Substitutions in a nanobody modelled against an archaeal NUDIX hydrolase

The target was a NUDIX hydrolase from a Methanomicrobiales archaeon, possibly a single domain of it: MIPGEVPMIPAARSRPVEYEARNILASGGYHASRFSGLCSPVNVVGFNTRDLLLVQVRRARKPPGSITEINARFRTDLDSLRKIGGPRYCRKELWLYNLQEGWRSFEVFPGGVMELPEPRTGGRWP

The starting nanobody, numbered sequentially along its chain, was: QVQLVESGGGLVQVGGSLRLSCVVSGSFDSNASYGWYRQAPGKRREMVADIFSSGTAYYAGSVKGRFTISRDNAKKTSYLQMNNVKPEDTGVYYCRLVGSRRYWGQGTQVTVSS

The predicted pose of the binder on its target:
Amino acid sequence: MIPGEVPMIPAARSRPVEYEARNILASGGYHASRFSGLCSPVNVVGFNTRDLLLVQVRRARKPPGSITEINARFRTDLDSLRKIGGPRYCRKELWLYNLQEGWRSFEVFPGGVMELPEPRTGGRWP
Amino acid sequence: QVQLVESGGGLVQVGGSLRLSCVVSGSFDSNASYGWYRQAPGKRREMVADIFSSGTAYYAGSVKGRFTISRDNAKKTSYLQMNNVKPEDTGVYYCRLVGSRRYWGQGTQVTVSS
Repeated sequence: MIPGEVPMIPAARSRPVEYEARNILASGGYHASRFSGLCSPVNVVGFNTRDLLLVQVRRARKPPGSITEINARFRTDLDSLRKIGGPRYCRKELWLYNLQEGWRSFEVFPGGVMELPEPRTGGRWP
Repeated sequence: QVQLVESGGGLVQVGGSLRLSCVVSGSFDSNASYGWYRQAPGKRREMVADIFSSGTAYYAGSVKGRFTISRDNAKKTSYLQMNNVKPEDTGVYYCRLVGSRRYWGQGTQVTVSS
């Protein structure tokens, strides 16, 4: 087992992926900004006329296997994100980057997470 | 509508080199990131390399030091330079674009022969 198979990557190594997550939201029409703070459960905030997104960004060395594993591995971080209050249009998301799958993103609910859909391969995507 | 067209695949001998290209047709967002992924028969698609809008690049361990991803925003193109190829590099290589939406190309076959 490689040291660092523990789910968390140190914050300094996750900073480039936080910037990229911010850029991805901006390309999607969000006014997006990165938070640079210790202890903050939110790394990127994005908003538009319909949504306020609170995004937790993590870099993992190994892909998560299941939704149950995600909830267990990131329990403390997810619970901190869940505790942030907001209006009904506030959505909480977890974006995971790993060197085998790239980006995966999830909507965060009080009782779990749900993976956000991604378009299929080109040419075969309706 | 955005489409990705990969090219540059083909047959290459072990130890050889090959350069793949991915051209974006349609609207282009310079904040988008490119990725190259590959799939061998009977295996799951795996990441090979990503290049972020910042120019920061990440590589799968199996290709690090041998492959180089790059991008040219003026040409709306990403390149994957494959050096010192091995038989295990054989597969279909897909370009992925992540921006306002996520797109995949149709793939280009790379076959490494002895």

All structures and binding outcomes here were predicted from modelled interfaces, not measured.

The first round changed serine 33 to asparagine in CDR1, and arginine 96 to tyrosine and serine 100 to threonine in CDR3. Predicted affinity was far lower, and the variant could not be placed reliably. In the starting design, Ser33 hydrogen-bonded to target Glu20, Arg96 formed a salt bridge with target Glu118, and the Ser100 backbone bonded to target Ser27. Tyrosine cannot form that salt bridge, which may have contributed.

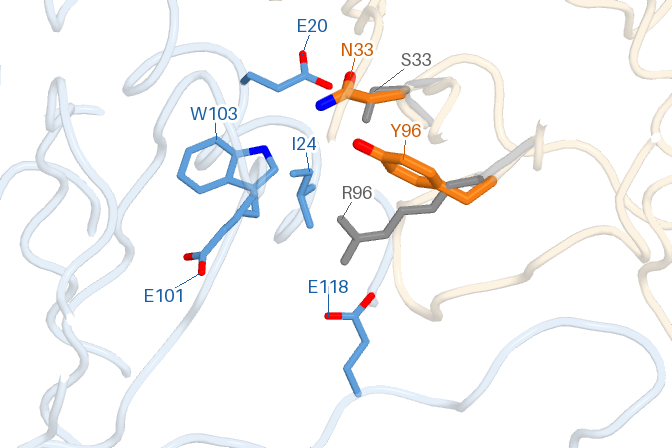
Arginine 96 to tyrosine and serine 33 to asparagine, overlaid on the earlier pose near target Glu20 and Glu118, with old side chains gray, new ones orange and target residues blue. Only one of the repeated predictions is pictured each time, with dashes for its possible hydrogen bonds; the text counts only contacts that most of the models share.

Round 2 changed asparagine 31 to histidine in CDR1, and tyrosine 58 to phenylalanine and tyrosine 59 to tryptophan in CDR2. Predicted affinity was lower. His31, like asparagine, only grazed the target, and Phe58 kept the contacts with target Arg59, Tyr97 and Leu99. Trp59 lost a faint contact with Leu99, while binder Val98 came away from target Ile24. These small losses may have added up, and the starting sequence remained the working design.

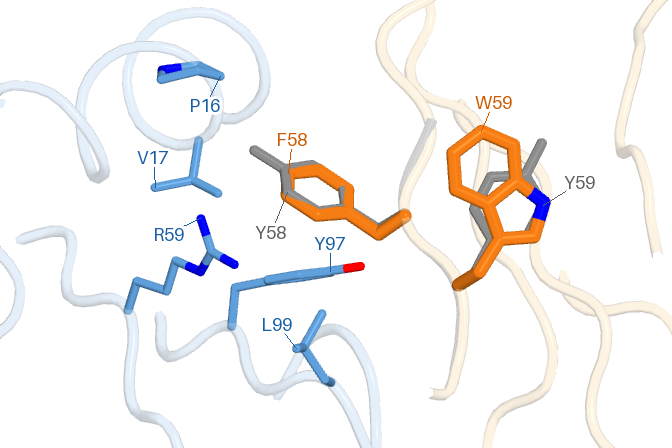
Tyrosine 58 to phenylalanine and tyrosine 59 to tryptophan, with target Arg59, Tyr97 and Leu99.

Round 3 combined serine 33 to asparagine, phenylalanine 52 to methionine in CDR2 and glycine 99 to asparagine in CDR3. Predicted affinity fell sharply, and no dependable binding mode emerged. Phe52 had rested against target Val17, Glu20 and Tyr97, and the Gly99 backbone had bonded to target Ser27. A side chain at position 99 may have crowded that close approach, although the other substitutions could equally have been responsible.

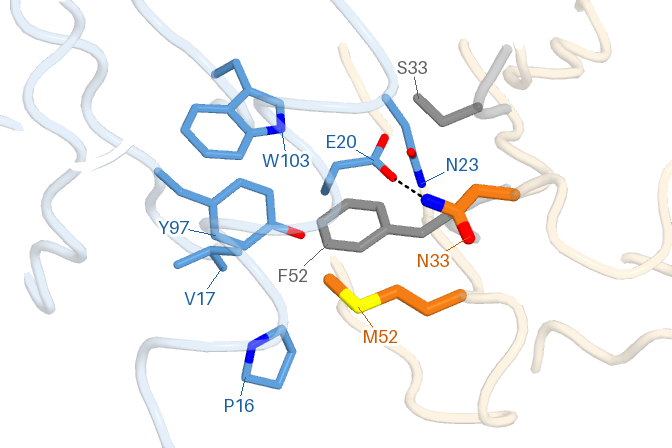
Phenylalanine 52 to methionine and serine 33 to asparagine, with target Val17, Glu20 and Tyr97.

In round 4, phenylalanine 52 to leucine was paired with valine 98 to tyrosine in CDR3. The result was a much lower predicted affinity and an uncertain placement. Leucine removed the ring that had met target Val17, Glu20 and Tyr97. Val98 had sat against Ile24 on the target's helix, where a tyrosine may have been too bulky.

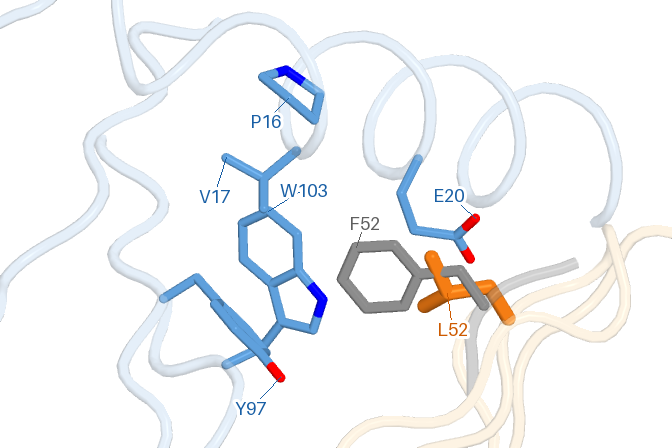
Phenylalanine 52 to leucine, with target Val17, Glu20 and Tyr97.

Round 5 changed serine 53 to glutamate and serine 54 to aspartate in CDR2, and arginine 102 to histidine in CDR3. Predicted affinity was far lower, with no trustworthy model of the complex. Ser53 had hydrogen-bonded to target Glu20 and Asn23, Ser54 lay at the fringe of Glu20, and Arg102 leaned on target Glu118. Placing acidic side chains beside Glu20 plausibly caused charge repulsion.

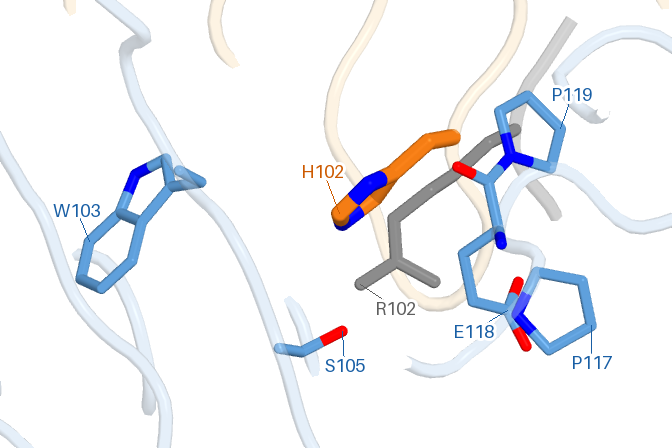
Arginine 102 to histidine, with target Pro117, Glu118 and Pro119.

Round 6 changed asparagine 31 to leucine and serine 100 to glycine. Predicted affinity was higher, and this variant became the working design. Asn31 had only skimmed target Glu20, Asn23 and Ser27, whereas Leu31 settled against Asn23. Gly100 kept the bond to Ser27, which needed only the backbone. Closer nonpolar packing on the helix was a likely source of the gain, though neither substitution was tested alone.

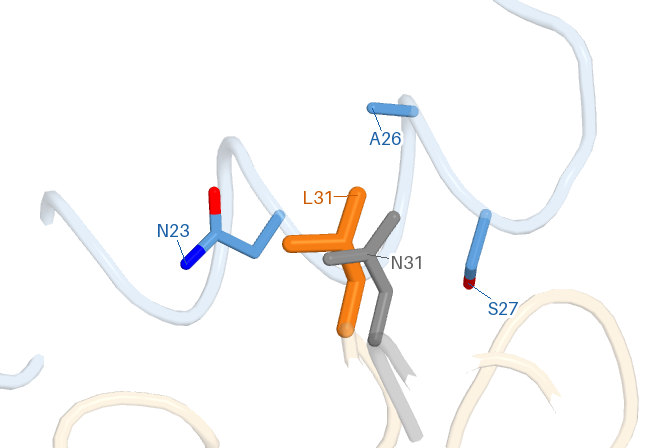
Asparagine 31 to leucine, with target Asn23, Ala26 and Ser27.

Round 7 introduced serine 33 to threonine, aspartate 50 to histidine in CDR2 and serine 53 to arginine. Predicted affinity dropped steeply, and the binder had no well-defined position. Ser33 by now only brushed target Glu20, but Asp50 had both hydrogen-bonded to and lain against Tyr97 on a target strand. Arginine offered a charge complementary to Glu20, yet may have been too long to reproduce the close hydrogen bonds of Ser53.

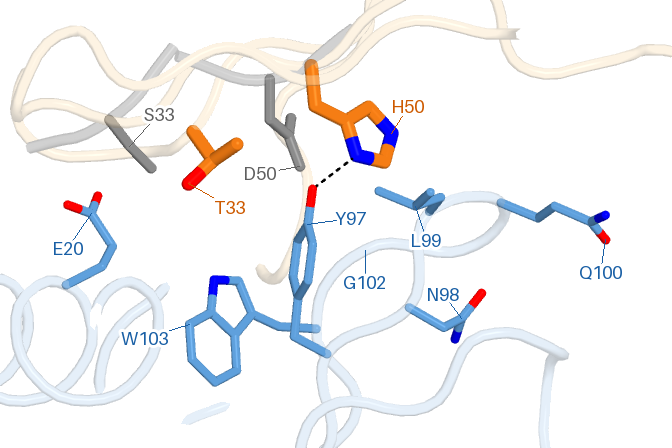
Aspartate 50 to histidine and serine 33 to threonine, with target Glu20, Tyr97 and Trp103.

Phenylalanine 52 to arginine and serine 53 to glutamate made up round 8. Predicted affinity was much lower, and the modelled arrangement was unreliable. Arginine put a charge where Phe52 had covered target Pro16, Val17, Glu20 and Tyr97, a largely nonpolar patch. Glutamate again replaced a hydrogen-bond donor to Glu20 with a like charge. Either could have disrupted the site.

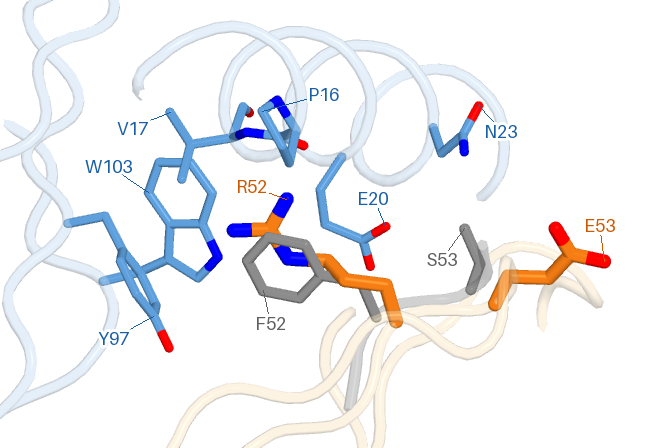
Phenylalanine 52 to arginine and serine 53 to glutamate, overlaid on the earlier pose near target Val17, Glu20 and Asn23.

Round 9 changed aspartate 50 to tyrosine, arginine 96 to phenylalanine and glycine 99 to alanine. Predicted affinity was far lower, and no convincing complex formed in the model. In the working design, Arg96 lay only loosely by target Glu101 and Trp103, and Gly99 by target Ile24 and Ser27. Asp50 held the firmest contact, with target Tyr97, so its replacement by a large ring was a reasonable but unproven cause.

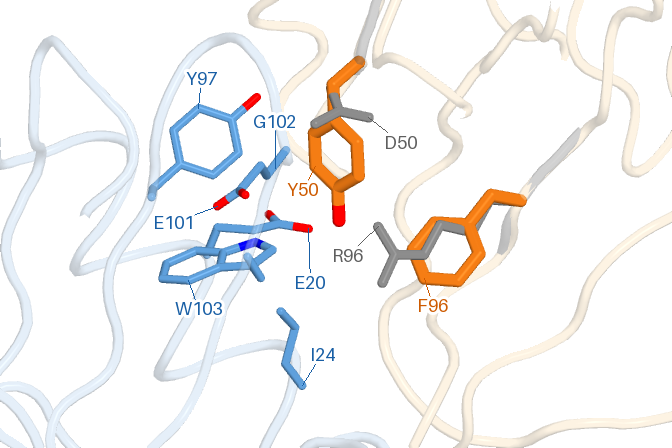
Arginine 96 to phenylalanine and aspartate 50 to tyrosine, overlaid on the earlier pose near target Tyr97, Glu101 and Trp103.

Round 10 shortened CDR3 side chains, changing valine 98 to alanine and arginine 101 to glycine. Predicted affinity was essentially unchanged, and the working design was kept. Ala98 scarcely reached target Ile24, and neither residue at binder position 101 made a lasting contact. A hydrogen bond from framework Tyr37 to the backbone of target Glu101 also disappeared. The contacts did not explain why these losses cost so little.

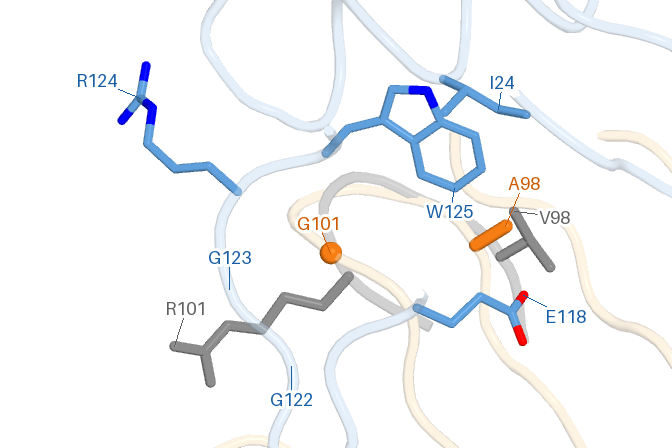
Valine 98 to alanine and arginine 101 to glycine, with target Ile24, Glu118 and Arg124.

In round 11, aspartate 50 to glycine accompanied arginine 102 to isoleucine. A large fall in predicted affinity followed, and the binder's placement was in doubt. Glycine removed the side chain that had engaged target Tyr97, while isoleucine put a branched, nonpolar group where arginine had lain along target Glu118 and Pro119. Larger and smaller replacements of Asp50 had now both accompanied losses, suggesting a specific polar fit.

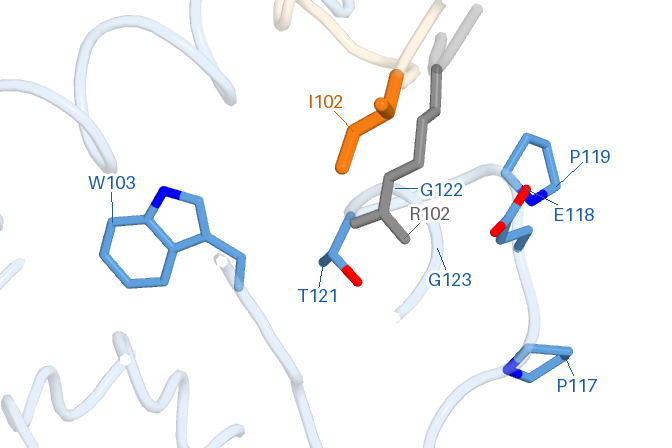
Arginine 102 to isoleucine, with target Glu118, Pro119 and Thr121.

Round 12 changed glycine 100 to tyrosine and arginine 102 to serine. Predicted affinity rose, and both substitutions entered the working design. Tyr100 kept the backbone bond to target Ser27, spread its ring over Leu25, Gly28, Tyr30 and Arg120, and hydrogen-bonded to Arg120. The binder shifted, Val98 left target Ile24, and Ser102 made only light contact with target Glu118, Thr121 and Gly122. The newly covered surface at the end of the helix probably outweighed these losses.

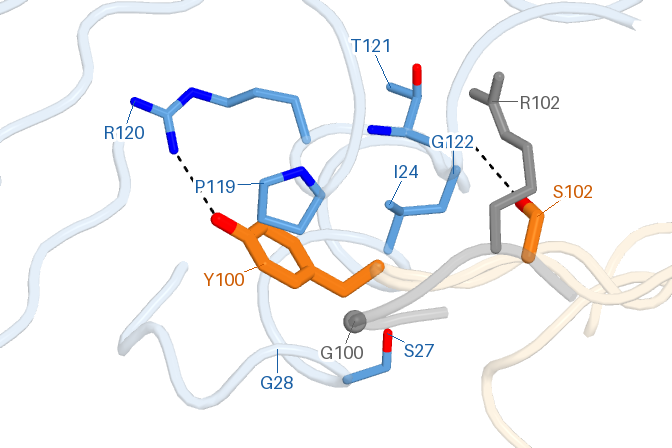
Glycine 100 to tyrosine and arginine 102 to serine, with target Ser27, Gly28 and Arg120.

Round 13 tested phenylalanine 52 to leucine with tyrosine 58 to methionine. Predicted affinity stayed about level, and neither was adopted. Leu52 retained target Pro16 and Glu20 but gave up Val17 and Tyr97. Met58 lost target Arg59, kept Tyr97 and Leu99, and reached Val17, perhaps compensating. A ring at position 52 was thus dispensable here, which cast suspicion on Tyr98 in round 4, although the backgrounds differed.

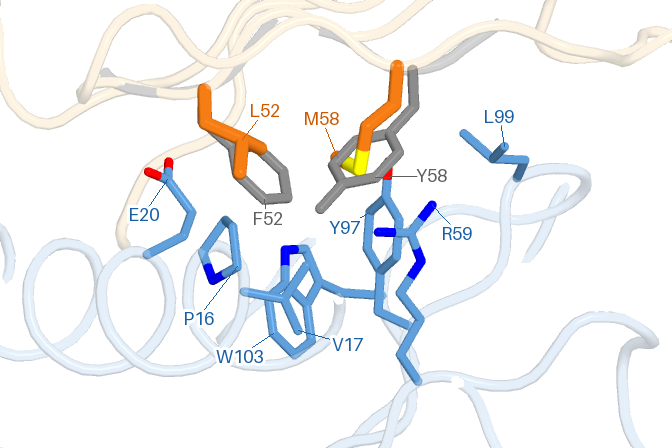
Tyrosine 58 to methionine and phenylalanine 52 to leucine, with target Val17, Glu20, Tyr97 and Leu99.

Round 14 changed leucine 31 to asparagine and tyrosine 100 to serine. Predicted affinity was far lower. Asn31 still met target Asn23 but lost Ala26. Ser100 preserved only the backbone bond to target Ser27, giving up Leu25, Gly28, Tyr30 and Arg120. The loss of packing was greater at position 100, which suggested that it accounted for more of the decline.

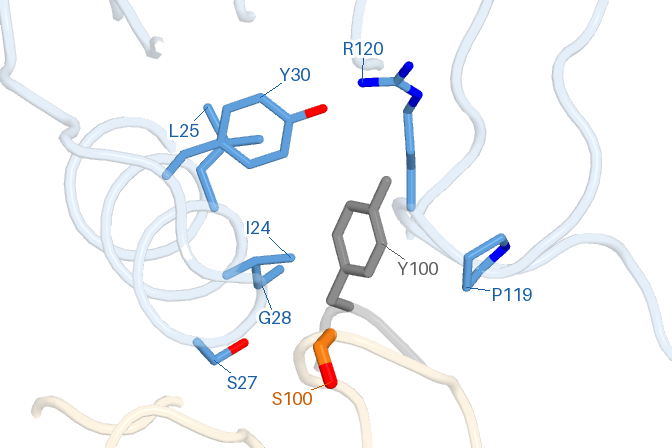
Tyrosine 100 to serine, with target Leu25, Ser27, Gly28, Tyr30 and Arg120.

Round 15 combined serine 33 to glycine, phenylalanine 52 to tyrosine and tyrosine 100 to leucine. The variant had a higher predicted affinity and replaced the working design. Leu100 gave up the bonds to target Ser27 and Arg120 but nestled among Ile24, Leu25, Gly28, Tyr30 and Trp95, a hydrophobic cluster suited to an aliphatic side chain. Tyr52 stayed against target Glu20 and traded its other contacts for a hydrogen bond to Trp103, while Gly33 made no steady contact.

Neighbouring binder residues also adjusted. Framework Met47 gained target Tyr97, Tyr58 moved from target Arg59 toward Val17 and Glu20, and Ser53 lost its bonds to Glu20. The improvement could not be assigned to any single substitution.

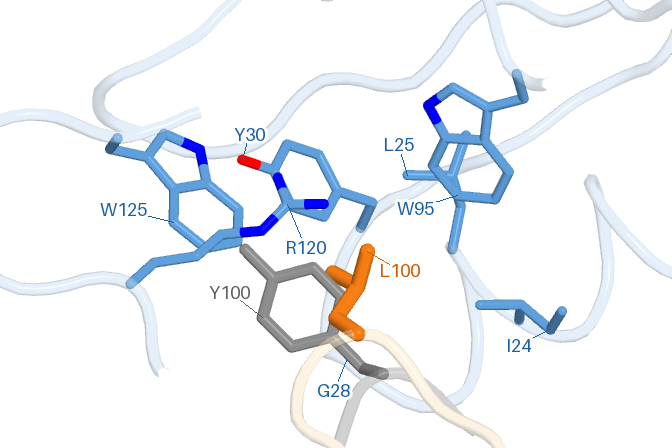
Tyrosine 100 to leucine, with target Ile24, Leu25, Tyr30 and Trp95.

Round 16 changed aspartate 50 to serine, tyrosine 52 to valine and tyrosine 59 to phenylalanine. Predicted affinity fell by a wide margin. The binder took a different position, with Ser50 at target Met114 and Glu115, Val52 at target Arg91 and Glu107, and Phe59 grazing target Pro117 instead of Leu99. Losing the hydrogen bonds of Asp50 to target Tyr97 and of Tyr52 to target Trp103 may have released it from its site.

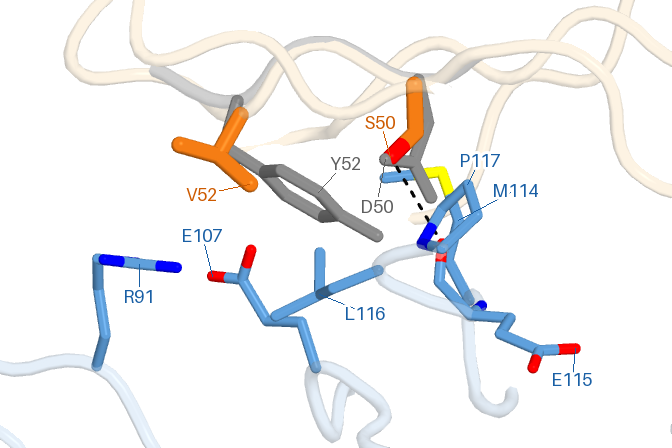
Tyrosine 52 to valine and aspartate 50 to serine in superimposed models, with target Arg91, Glu107, Met114 and Glu115.

Round 17 changed glycine 33 to serine, leucine 100 to tyrosine and serine 102 to arginine. Predicted affinity was much lower, and no binding mode was credible. The substitutions removed Leu100 from the hydrophobic cluster and replaced Ser102, which now hydrogen-bonded to target Glu118. Each incoming residue had been part of an earlier working design, but never alongside Tyr52, so their fit probably depended on the rest of the interface.

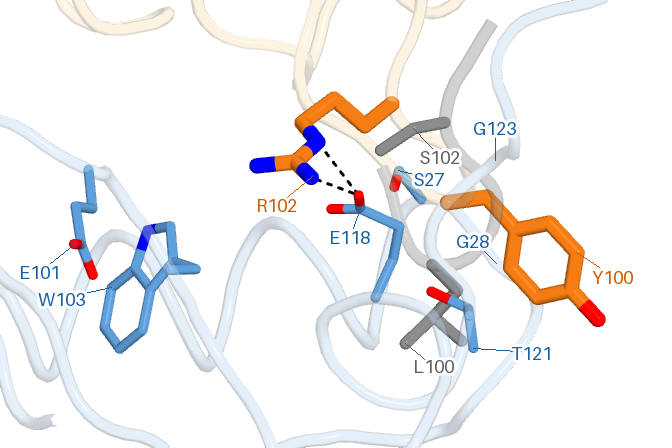
Leucine 100 to tyrosine and serine 102 to arginine, with target Ser27, Gly28 and Glu118.

The round 15 variant was the best overall, with a confidently modelled interface and a predicted affinity far above that of the start. It carried Leu31, Gly33, Tyr52, Leu100 and Ser102: QVQLVESGGGLVQVGGSLRLSCVVSGSFDSLAGYGWYRQAPGKRREMVADIYSSGTAYYAGSVKGRFTISRDNAKKTSYLQMNNVKPEDTGVYYCRLVGLRSYWGQGTQVTVSS

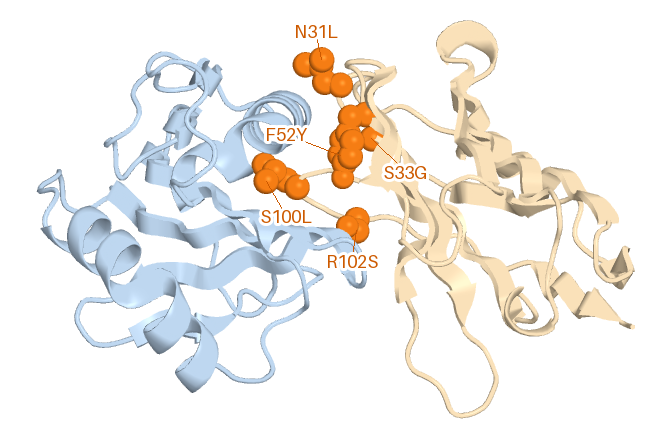
The final complex, with the target pale blue, the binder pale orange and side chains that differ from the start as orange spheres.

Overall, the predictions favored nonpolar coverage of the target's helix, with binder Leu31 against Asn23, Ala26 and Ser27, and a sizeable hydrophobic side chain at binder position 100, leucine in the best design, against Ile24, Leu25, Tyr30 and Trp95. On the target's strands, they favored Asp50 bonded to Tyr97 and Tyr52 bonded to Trp103, while framework Met47 and Tyr37 held the backbone at target Gln100 and Glu101. Neutral hydroxyl groups suited the polar face of the helix, where binder Ser53 bonded to Asn23, and Ser54 and Tyr58 to Glu20. Binder Arg96 and Ser102 supplied a salt bridge and a hydrogen bond to target Glu118.

The predictions disfavored replacing binder Asp50, placing charged residues at positions 52 to 54, putting aromatic rings at 96 or 98, and enlarging residues 33 or 99. Because substitutions were always made in groups, these preferences were inferred from combinations and not established for any one residue.